The starting design was an antibody Fv modelled against a DUF1330 domain-containing protein from Roseobacteraceae. Its heavy chain (HC) and light chain (LC) met over a target helix, with the HC also reaching across the neighbouring loops and strands.

Target: MTAFVIFQEDIHDPIAFETYKNMSPASIKKYGGQFVVRGGQIDVLEGDFAHERVVVIAFPDRSAAHGWYNSVDYAEAKDLRKSISSGAAIVVATLS

Starting design: VH: QVQLQQPGADLVRPGVSVKLSCKASGYTLTNVWINWVKQRPGQGLEWIGMINLRKGRTRLSQKFKDKATLTVDKSSSTAYMQLSSPTSEDSAVYYCARYHIDKHRFDYWGQGTLVTVSA VL: DIVLTQSPASLTVSLGQRATISCRASKSVILGGLNFMEWYQQKPGQPPKLLIYRASNLASGIPARFSGSGSRTDFTLTINPVEADDVATYYCQQIGEYPYTFGGGTKLEIK

Here is the predicted structure of the unmutated complex.
């Protein structure tokens, strides 16, 4: 059952973050992930949405999403991302 | 399309702080950092610092830490740079330039503001 | 701070010829395997215009006769063939390490 990893991010160092963007796709692909949203324009329809950037990655299932996030393949990129940005990362499942 | 609007000139008396503006327009204003660059007449370019347009996070060159203060007004999408205690050394053209994290670096520049500090 | 040394300071070439501009950094500008060197063209009374980003990528709307090469500390901007519209000053800029710094510029003249 498909799962989504959703990042909501505020970026502290834009140049270093560009390096992260170059690093991360390889491990995502290895675990069957595909970008659905990668920093697209945000139109706030209601309420306050505090974060500047949203990323949505589809994985084959929740196990693949968790496997990727905790993998050695992602670790270096993950450490960089966390050192130069703040926000939240969640996994949500779908029924389809 | 993105535009960065700067006033063309500002005449400043020594010691009287001046606040330069850079108004961003366009519909892709998230993930944008406004950078400020100084160019003295007939000389090269010097990076002052940058500010995130939506969040106000800043990074400033050490050389300018006591000279420049960067701020934003989110409601008007306007970045500001205040020059404290201006001297003749501060007479220059000051550019603002956009960096968008998902686009090209410094892909849009304002036309620059000529600051002249009179004796 | 990373110092960028451009050479030559000025360059005179004939129309249709090749112009080559060098930028040498005092320290590597590699961050995460990417070369953070930019090239700009500036004409009098105008802001700088981005030509090349990350050492070798042509910016949008820039003619293919502009190209960039190099890595780590040694970078080159090539204009081939040179056209009349290319009369300008050219700057390199590193953005791999704070503070970002520019080269001293190279003036290109024709004839």
């Amino acid at each position: 059952m498909t799962a989504f990893v959703i990042f909501q991010e505020d970026i502290h160092d834009p140049i270093a973050f560009e390096t992260y963007k170059n690093m991360s796709p390889a491990s995502i692909k290895k675990y069957g992930g595909q970008f659905v949203v990668r920093g697209g324009q945000i139109d706030v329809l209601e309420g306050d949405f505090a974060h500047e950037r949203v990323v949505v990655i589809a994985f084959p299932d929740r196990s693949a999403a968790h496997g990727w996030y905790n993998s050695v393949d992602y670790a270096e990129a993950k450490d960089l991302r966390k050192s130069i940005s703040s926000g939240a990362a969640i996994v949500v499942a779908t029924l389809s | 399309q993105v535009q960065l609007q700067q006033p063309g000139a500002d005449l400043v008396r020594p010691g009287v702080s001046v606040k330069l503006s850079c108004k961003a327009s366009g519909y892709t204003l998230t993930n944008v950092w406004i950078n400020w660059v100084k160019q003295r007449p007939g000389q090269g370019l010097e990076w002052i610092g940058m500010i995130n347009l939506r969040k106000g996070r800043t990074r400033l060159s050490q050389k300018f830490k006591d000279k420049a203060t960067l701020t934003v007004d989110k409601s008007s999408s306007t970045a500001y740079m205040q020059l404290s205690s201006p001297t003749s050394e501060d007479s220059a053209v000051y550019y603002c330039a956009r960096y968008h994290i998902d686009k090209h670096r410094f892909d849009y520049w304002g036309q620059g503001t000529l600051v002249t500090v009179s004796a | 701070d990373i110092v960028l040394t451009q050479s030559p300071a000025s360059l005179t070439v004939s129309l249709g010829q090749r112009a080559t501009i060098s930028c040498r950094a005092s320290k590597s500008v590699i961050l995460g395997g990417l070369n953070f060197m930019e090239w700009y063209q500036q004409k009098p009374g105008q802001p700088p215009k981005l030509l090349i980003y990350r050492a070798s990528n042509l910016a949008s709307g820039i003619p293919a006769r502009f190209s960039g090469s190099g890595s780590r500390t040694d970078f080159t901007l090539t204009i081939n063939p040179v056209e009349a519209d290319d009369v300008a000053t050219y700057y390199c800029q590193q953005i791999g390490e704070y503070p970002y710094t520019f080269g001293g510029g190279t003036k290109l003249e024709i004839k």

All structures and binding outcomes here were predicted by a computer model, and none was measured. Numbering runs sequentially along each chain. Antibody residues carry an HC or LC label, and unlabelled residues belong to the target.

On the helix, Pro14 lay against HC Trp33, HC Met50, HC Tyr99 and HC Ile101, while Ile15 sat among side chains from both chains. Charged residues surrounded this hydrophobic patch: Asp10 paired with HC Lys55, Glu18 with HC Arg105 and LC Arg54, and Lys21 and Arg53 with HC Asp102. Each mutant was built from, and compared with, the best design so far, called the incumbent.

The first mutant combined HC Asn31 to Gly with LC Leu31 to Ile, and was predicted to be beneficial. HC Gly31 gave up packing against Glu52 but kept the backbone hydrogen bond to it, which needs no side chain. LC Ile31 traded a backbone hydrogen bond to Thr19 for packing against Glu18, and LC Tyr98 gained a hydrogen bond to the Ile15 backbone. Neither replacement could be credited alone, and both were carried forward.

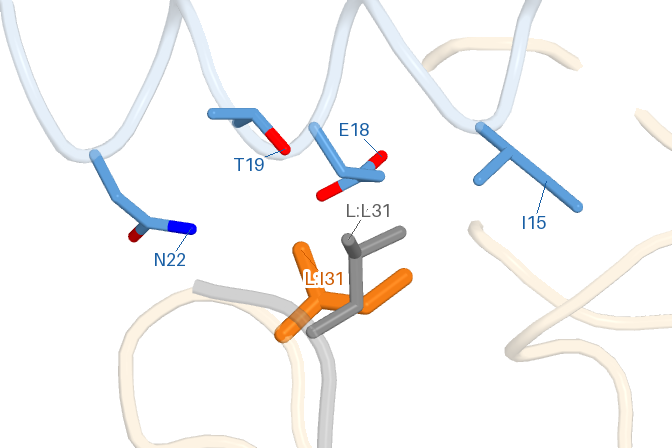
LC Leu31 to Ile near Glu18 and Thr19, with the old binder laid onto the new pose, the old side chain in gray, the new one in orange and target residues in blue. Only one of the repeated predictions is pictured each time, with dashes for its possible hydrogen bonds; the text follows the consensus of the predictions, so the two can differ.

HC Asn52 to Tyr with LC Ile31 to Tyr was far less likely to bind, by the model. The asparagine had hydrogen-bonded to Glu52 and the isoleucine had rested against Glu18, but the mutant could not be placed reliably. Either aromatic ring may have been too bulky for its site.

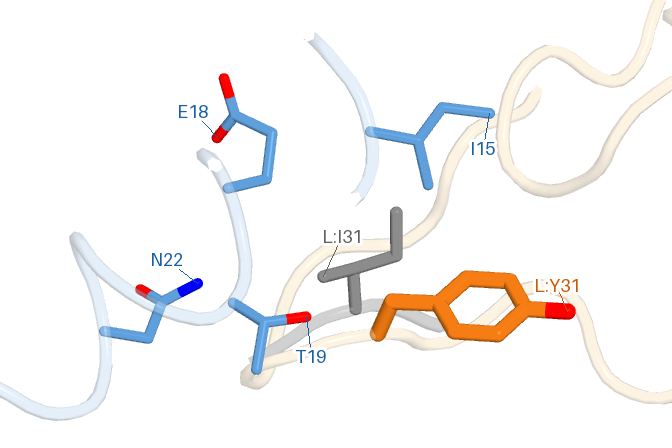
LC Ile31 to Tyr near Ile15 and Glu18, with the mutant laid onto the earlier design's pose.

Together, HC Val32 to Arg, HC Met50 to Val and HC Arg54 to Lys were predicted to be strongly deleterious. In the incumbent, HC Val32 grazed Glu52, HC Met50 covered Pro14, and HC Arg54 joined a salt bridge to Glu52 with a hydrogen bond to the Phe49 backbone. Lysine keeps arginine's charge but lacks its broad hydrogen-bonding group. With no dependable pose, however, the cause remained open.

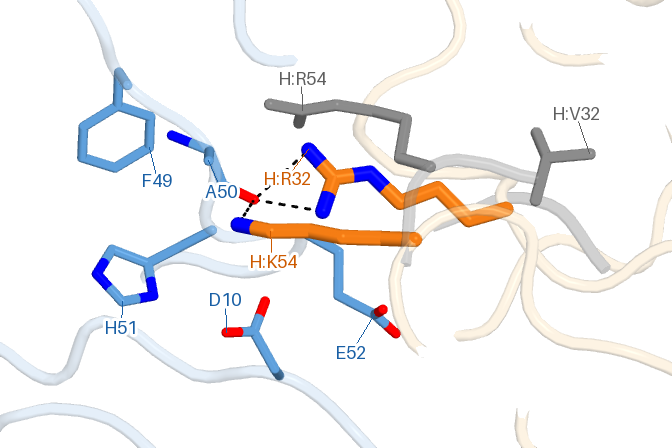
HC Arg54 to Lys and HC Val32 to Arg, with Phe49 and Glu52.

The prediction for HC Val32 to Ile plus HC Lys55 to Phe was also strongly deleterious, and no convincing pose emerged. HC Lys55 had formed a salt bridge with Asp10 and a hydrogen bond to the Ala50 backbone. Phenylalanine can make neither, a plausible reason for the loss, although the larger isoleucine may have contributed.

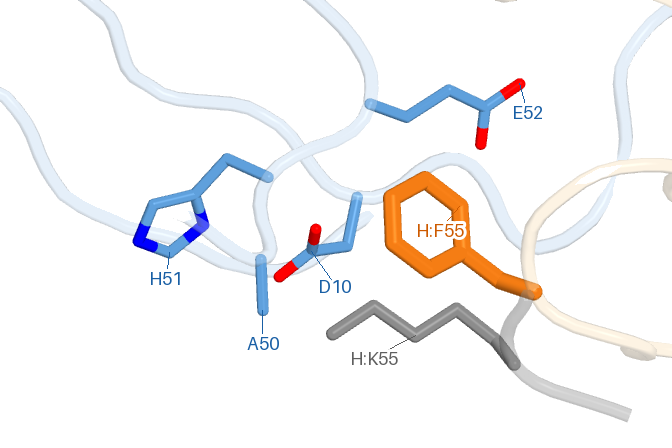
HC Lys55 to Phe beside Asp10, Ala50 and Glu52.

LC Ile95 to Leu made the design more likely to bind, by the model, and entered the incumbent. Both side chains only brushed Ile15, so the contacts did not explain the gain.

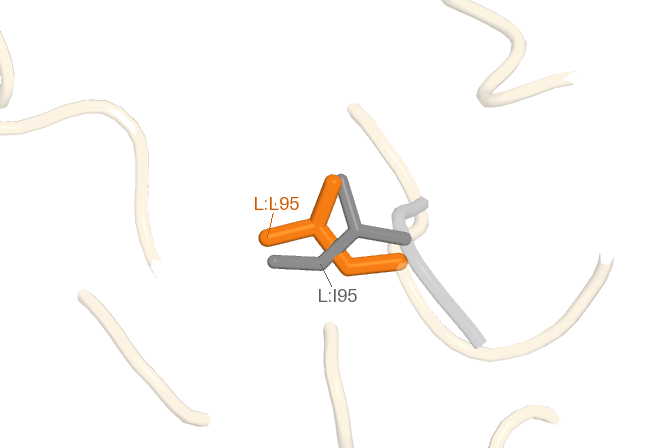
LC Ile95 to Leu, with no target residue close enough to be drawn.

Pairing HC Thr30 to Arg with HC His104 to Gly was predicted to be beneficial. Where the threonine had touched only Glu52, HC Arg30 also reached Ile42 and hydrogen-bonded to the backbones of Phe49 and His51. Arginine's length and hydrogen-bond donors suit a loop with exposed carbonyls. Meanwhile, HC Gly104 gave up the histidine's packing against Ile15 and Glu18, and HC Arg54 lost its hold on Glu52, salt bridge included. Both replacements were kept, their separate contributions unknown.

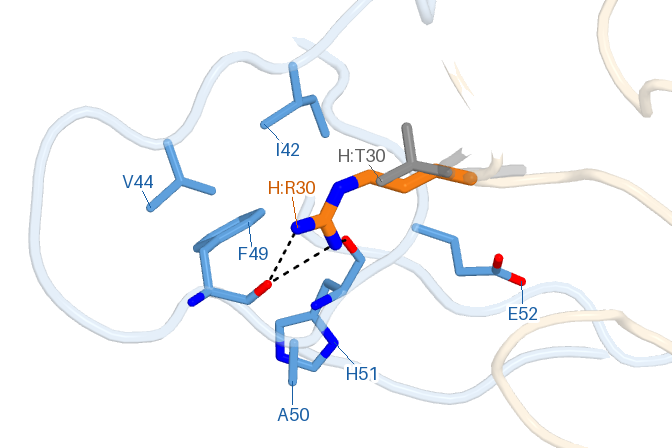
HC Thr30 to Arg among Ile42, Phe49, His51 and Glu52.

A mutant carrying HC Ile101 to Val, HC Gly104 to Tyr and LC Gly32 to Glu was less likely to bind, by the model. The valine kept Ile11 but lost Phe17, and the tyrosine leaned on Glu18. The glutamate exchanged a backbone hydrogen bond to Asn22 for packing along Thr19, Asn22 and Met23. That added surface apparently did not make up for what was lost.

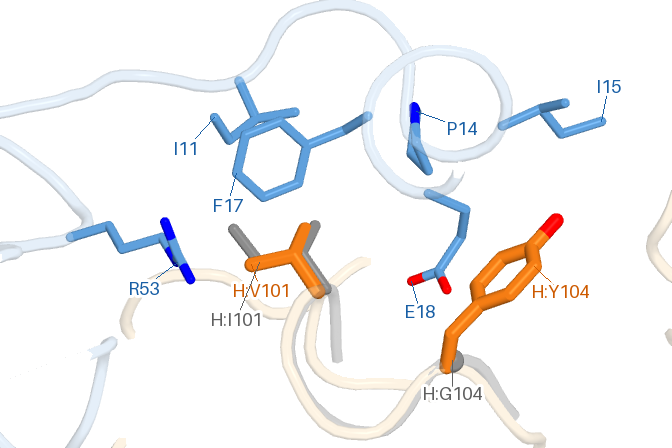
HC Ile101 to Val and HC Gly104 to Tyr, with Ile11, Phe17 and Glu18.

HC Arg59 to Ser, HC Gly104 to Leu and LC Gly32 to Phe were predicted to be strongly deleterious as a set. The model found no trustworthy arrangement for the complex. Serine could not reproduce the salt bridge from HC Arg59 to Asp13, and large hydrophobic groups replaced glycines next to the polar Glu18 and Asn22. Any of these changes could have mattered.

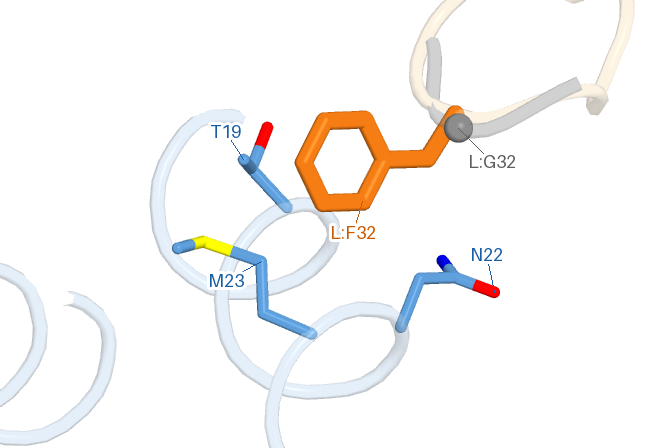
LC Gly32 to Phe near Thr19, Asn22 and Met23.

On its own, HC Trp33 to Ser left the design far less likely to bind, by the model. The tryptophan had spread across His12 and Pro14, whereas serine hardly reached Pro14. HC Asp102 also lost its packing against Arg53. The broad ring probably supplied a surface that a small polar side chain could not match.

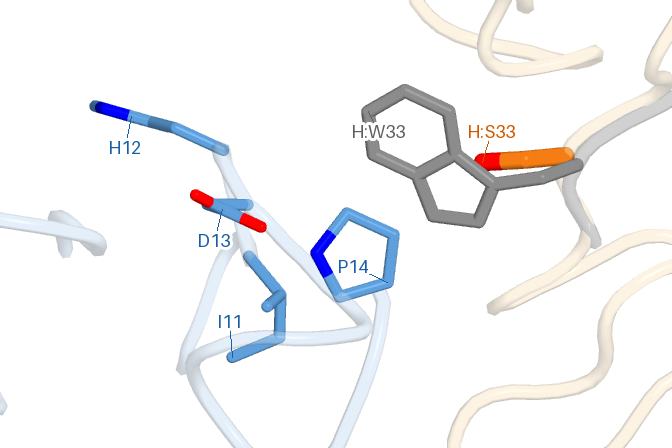
HC Trp33 to Ser beside His12 and Pro14.

HC Ile101 to Val, this time alone, was predicted to be deleterious. Contact with Ile11 and the backbone hydrogen bond to Lys21 survived, but contact with Phe17 again disappeared. Isoleucine's extra carbon seemed to help fill this hydrophobic spot.

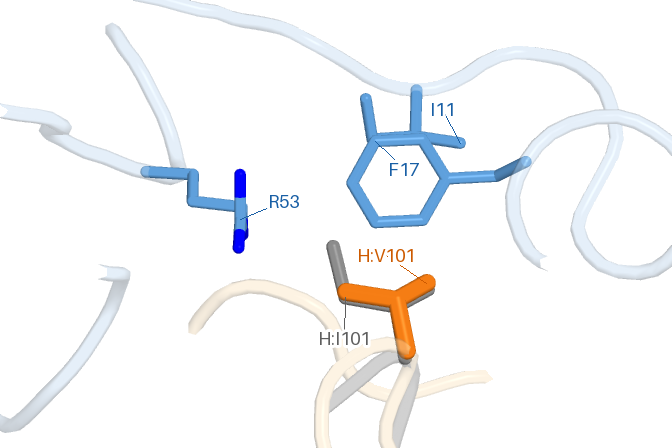
HC Ile101 to Val with Ile11, Phe17 and Arg53.

The model rated HC Gly104 to Leu with LC Gly32 to Ala as strongly deleterious. The leucine settled against Glu18, and the alanine touched Asn22 without the glycine's backbone hydrogen bond. Elsewhere, LC Ile31 shifted from Glu18 to Ile15, HC Met50 left Pro14, and HC Asp102 stopped packing against Arg53. These scattered changes suggested that the added bulk had nudged the whole interface.

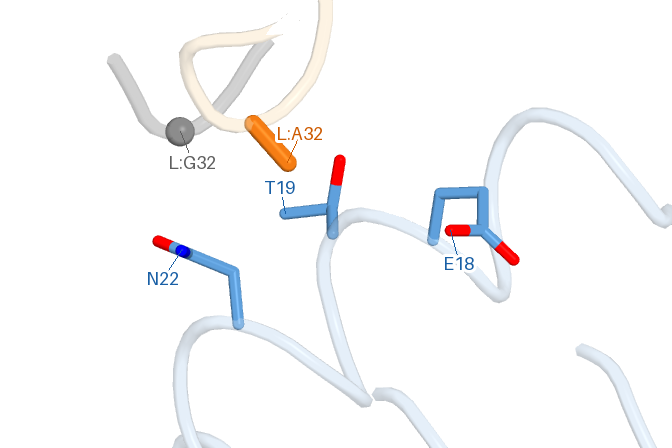
LC Gly32 to Ala near Glu18, Thr19 and Asn22.

With HC Asn52 to Ser, the design was less likely to bind, by the model. The asparagine's hydrogen bond to the target's Glu52 vanished, and serine made no lasting contact. Serine was probably too short, and the earlier tyrosine may have been too large for the same job.

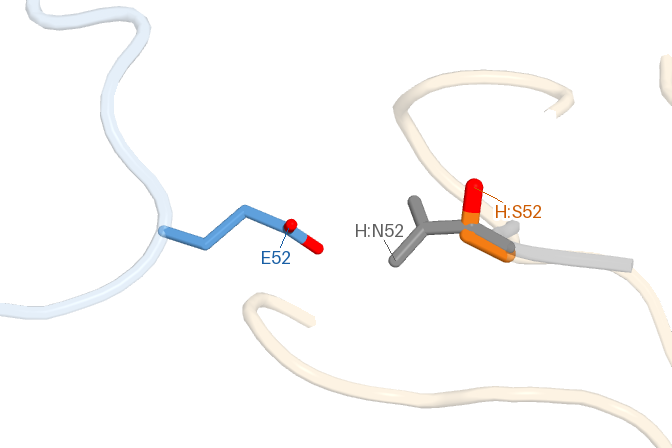
HC Asn52 to Ser and the target's Glu52.

HC Val32 to Ser plus LC Phe36 to Ile was predicted to be strongly deleterious. The serine lost the valine's faint contact with Glu52, and the isoleucine merely skimmed Thr19, whereas the ring had lain against Glu18. LC Ile31 also left Glu18, and LC Tyr98 lost its hydrogen bond to Ile15. Despite new packing by HC Tyr99 and HC Ile101, the light chain appeared less well seated on the helix.

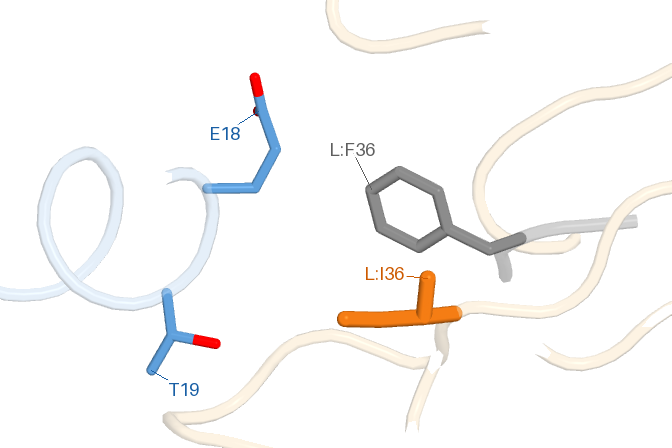
LC Phe36 to Ile beside Glu18 and Thr19.

Combining HC Met50 to Val, HC Arg57 to His and LC Glu97 to Trp gave a mutant far less likely to bind, by the model. The valine no longer reached Pro14, and the histidine stayed against His12 without the arginine's hydrogen bond. The tryptophan found no stable contact where glutamate had grazed Ile15. Other contacts came and went, but shortening side chains around His12 and Pro14 was a plausible cost.

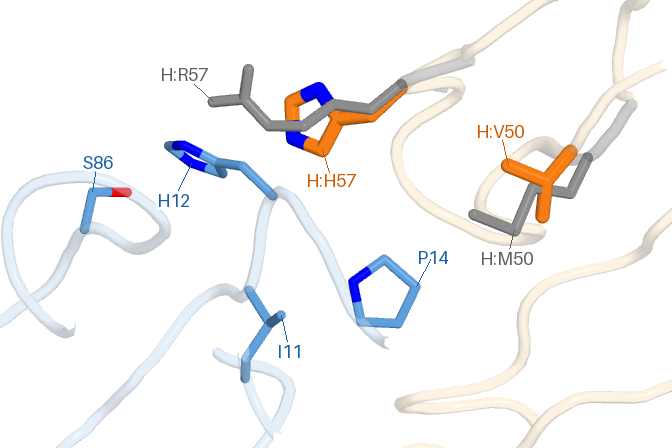
HC Arg57 to His and HC Met50 to Val, with His12 and Pro14.

For HC Arg59 to Asn with HC Asp102 to Tyr, the prediction was strongly deleterious. The asparagine swapped a salt bridge with Asp13 for a hydrogen bond to the His12 backbone. The tyrosine lay against Gly39 and Gly40, giving up the salt bridge with Arg53. Neutral contacts seemed poor substitutes for these charge pairs, although LC Tyr98 also lost its grip on Ile15.

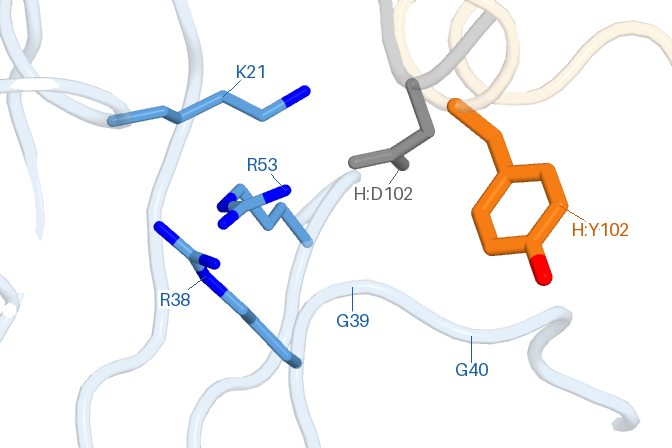
HC Asp102 to Tyr near Lys21, Gly39, Gly40 and Arg53.

LC Ile31 to Leu, LC Gly32 to Gln and LC Phe36 to Tyr were together predicted to be beneficial. The restored leucine moved from Glu18 and Thr19 to Ile15 and made a backbone hydrogen bond to Asn22, as the glycine had before. The glutamine lay along Asn22 and Met23. The tyrosine kept a ring against Glu18 while adding hydrogen bonds to Glu18 and Asn22, chemistry suited to this polar stretch of helix. LC Leu34 also met Asn22, and HC Asp102 traded packing against Arg53 for hydrogen bonds to Lys21 and Gly40. The replacements were carried forward as a group.

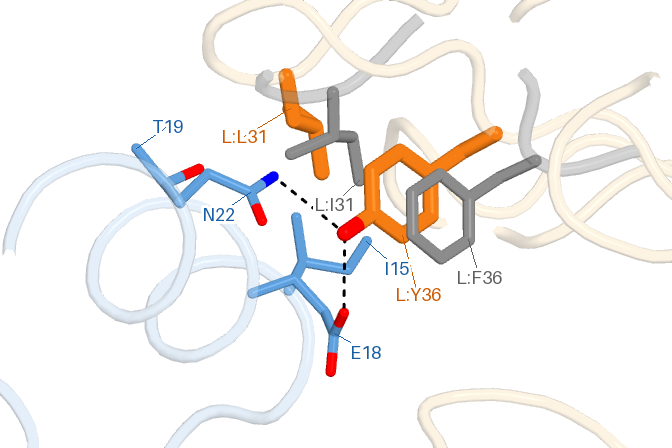
LC Ile31 to Leu and LC Phe36 to Tyr, with Ile15, Glu18 and Asn22.

That mutant was the best design overall. By the model, it was far more likely to bind than the start, and its interface was predicted with confidence. It carried HC Thr30 to Arg, HC Asn31 to Gly, HC His104 to Gly, LC Gly32 to Gln, LC Phe36 to Tyr and LC Ile95 to Leu.

Final design: VH: QVQLQQPGADLVRPGVSVKLSCKASGYTLRGVWINWVKQRPGQGLEWIGMINLRKGRTRLSQKFKDKATLTVDKSSSTAYMQLSSPTSEDSAVYYCARYHIDKGRFDYWGQGTLVTVSA VL: DIVLTQSPASLTVSLGQRATISCRASKSVILQGLNYMEWYQQKPGQPPKLLIYRASNLASGIPARFSGSGSRTDFTLTINPVEADDVATYYCQQLGEYPYTFGGGTKLEIK

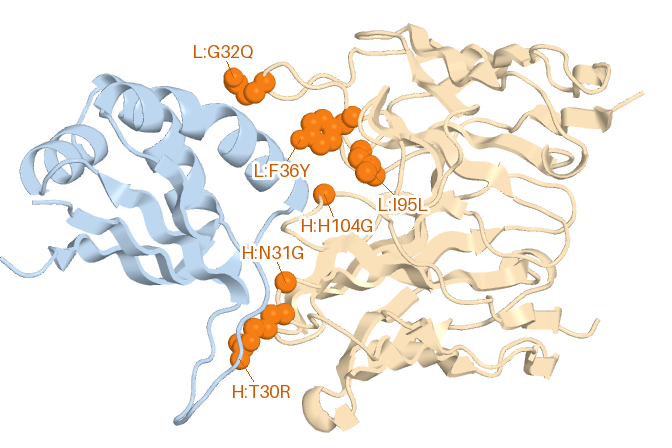
The whole final complex, with the target in pale blue, the binder in pale orange and side chains that differ from the start as orange spheres.

Against this target, the predictions favored a well-filled hydrophobic centre with matched polar partners around it. Single replacements gave the clearest evidence: a broad aromatic at HC 33 over His12 and Pro14, isoleucine at HC 101 reaching both Ile11 and Phe17, and asparagine at HC 52 hydrogen-bonding to Glu52. Shortening any of them was predicted to be deleterious. Leucine was preferred at LC 95, for no evident structural reason.

Grouped replacements supported the rest less directly. The favored designs offered positive charges at HC 55 and HC 59 to Asp10 and Asp13, and a negative charge at HC 102 to Arg53. They had long hydrogen-bond donors at HC 30 for the Phe49 loop and at HC 57 for His12, and methionine at HC 50 over Pro14. Along the helix, LC Leu31, LC Tyr98 and LC Tyr100 covered Ile15, while LC Gln32 and LC Tyr36 met its polar surface.

The predictions argued against trading the charge pairs at Asp10, Asp13 and Arg53 for neutral contacts, removing the ring at LC 36, adding bulk at HC 104 or replacing HC Val32, though none of these was tested alone. Extra contact was not enough by itself: several mutants touched new parts of the target and were still less likely to bind, by the model.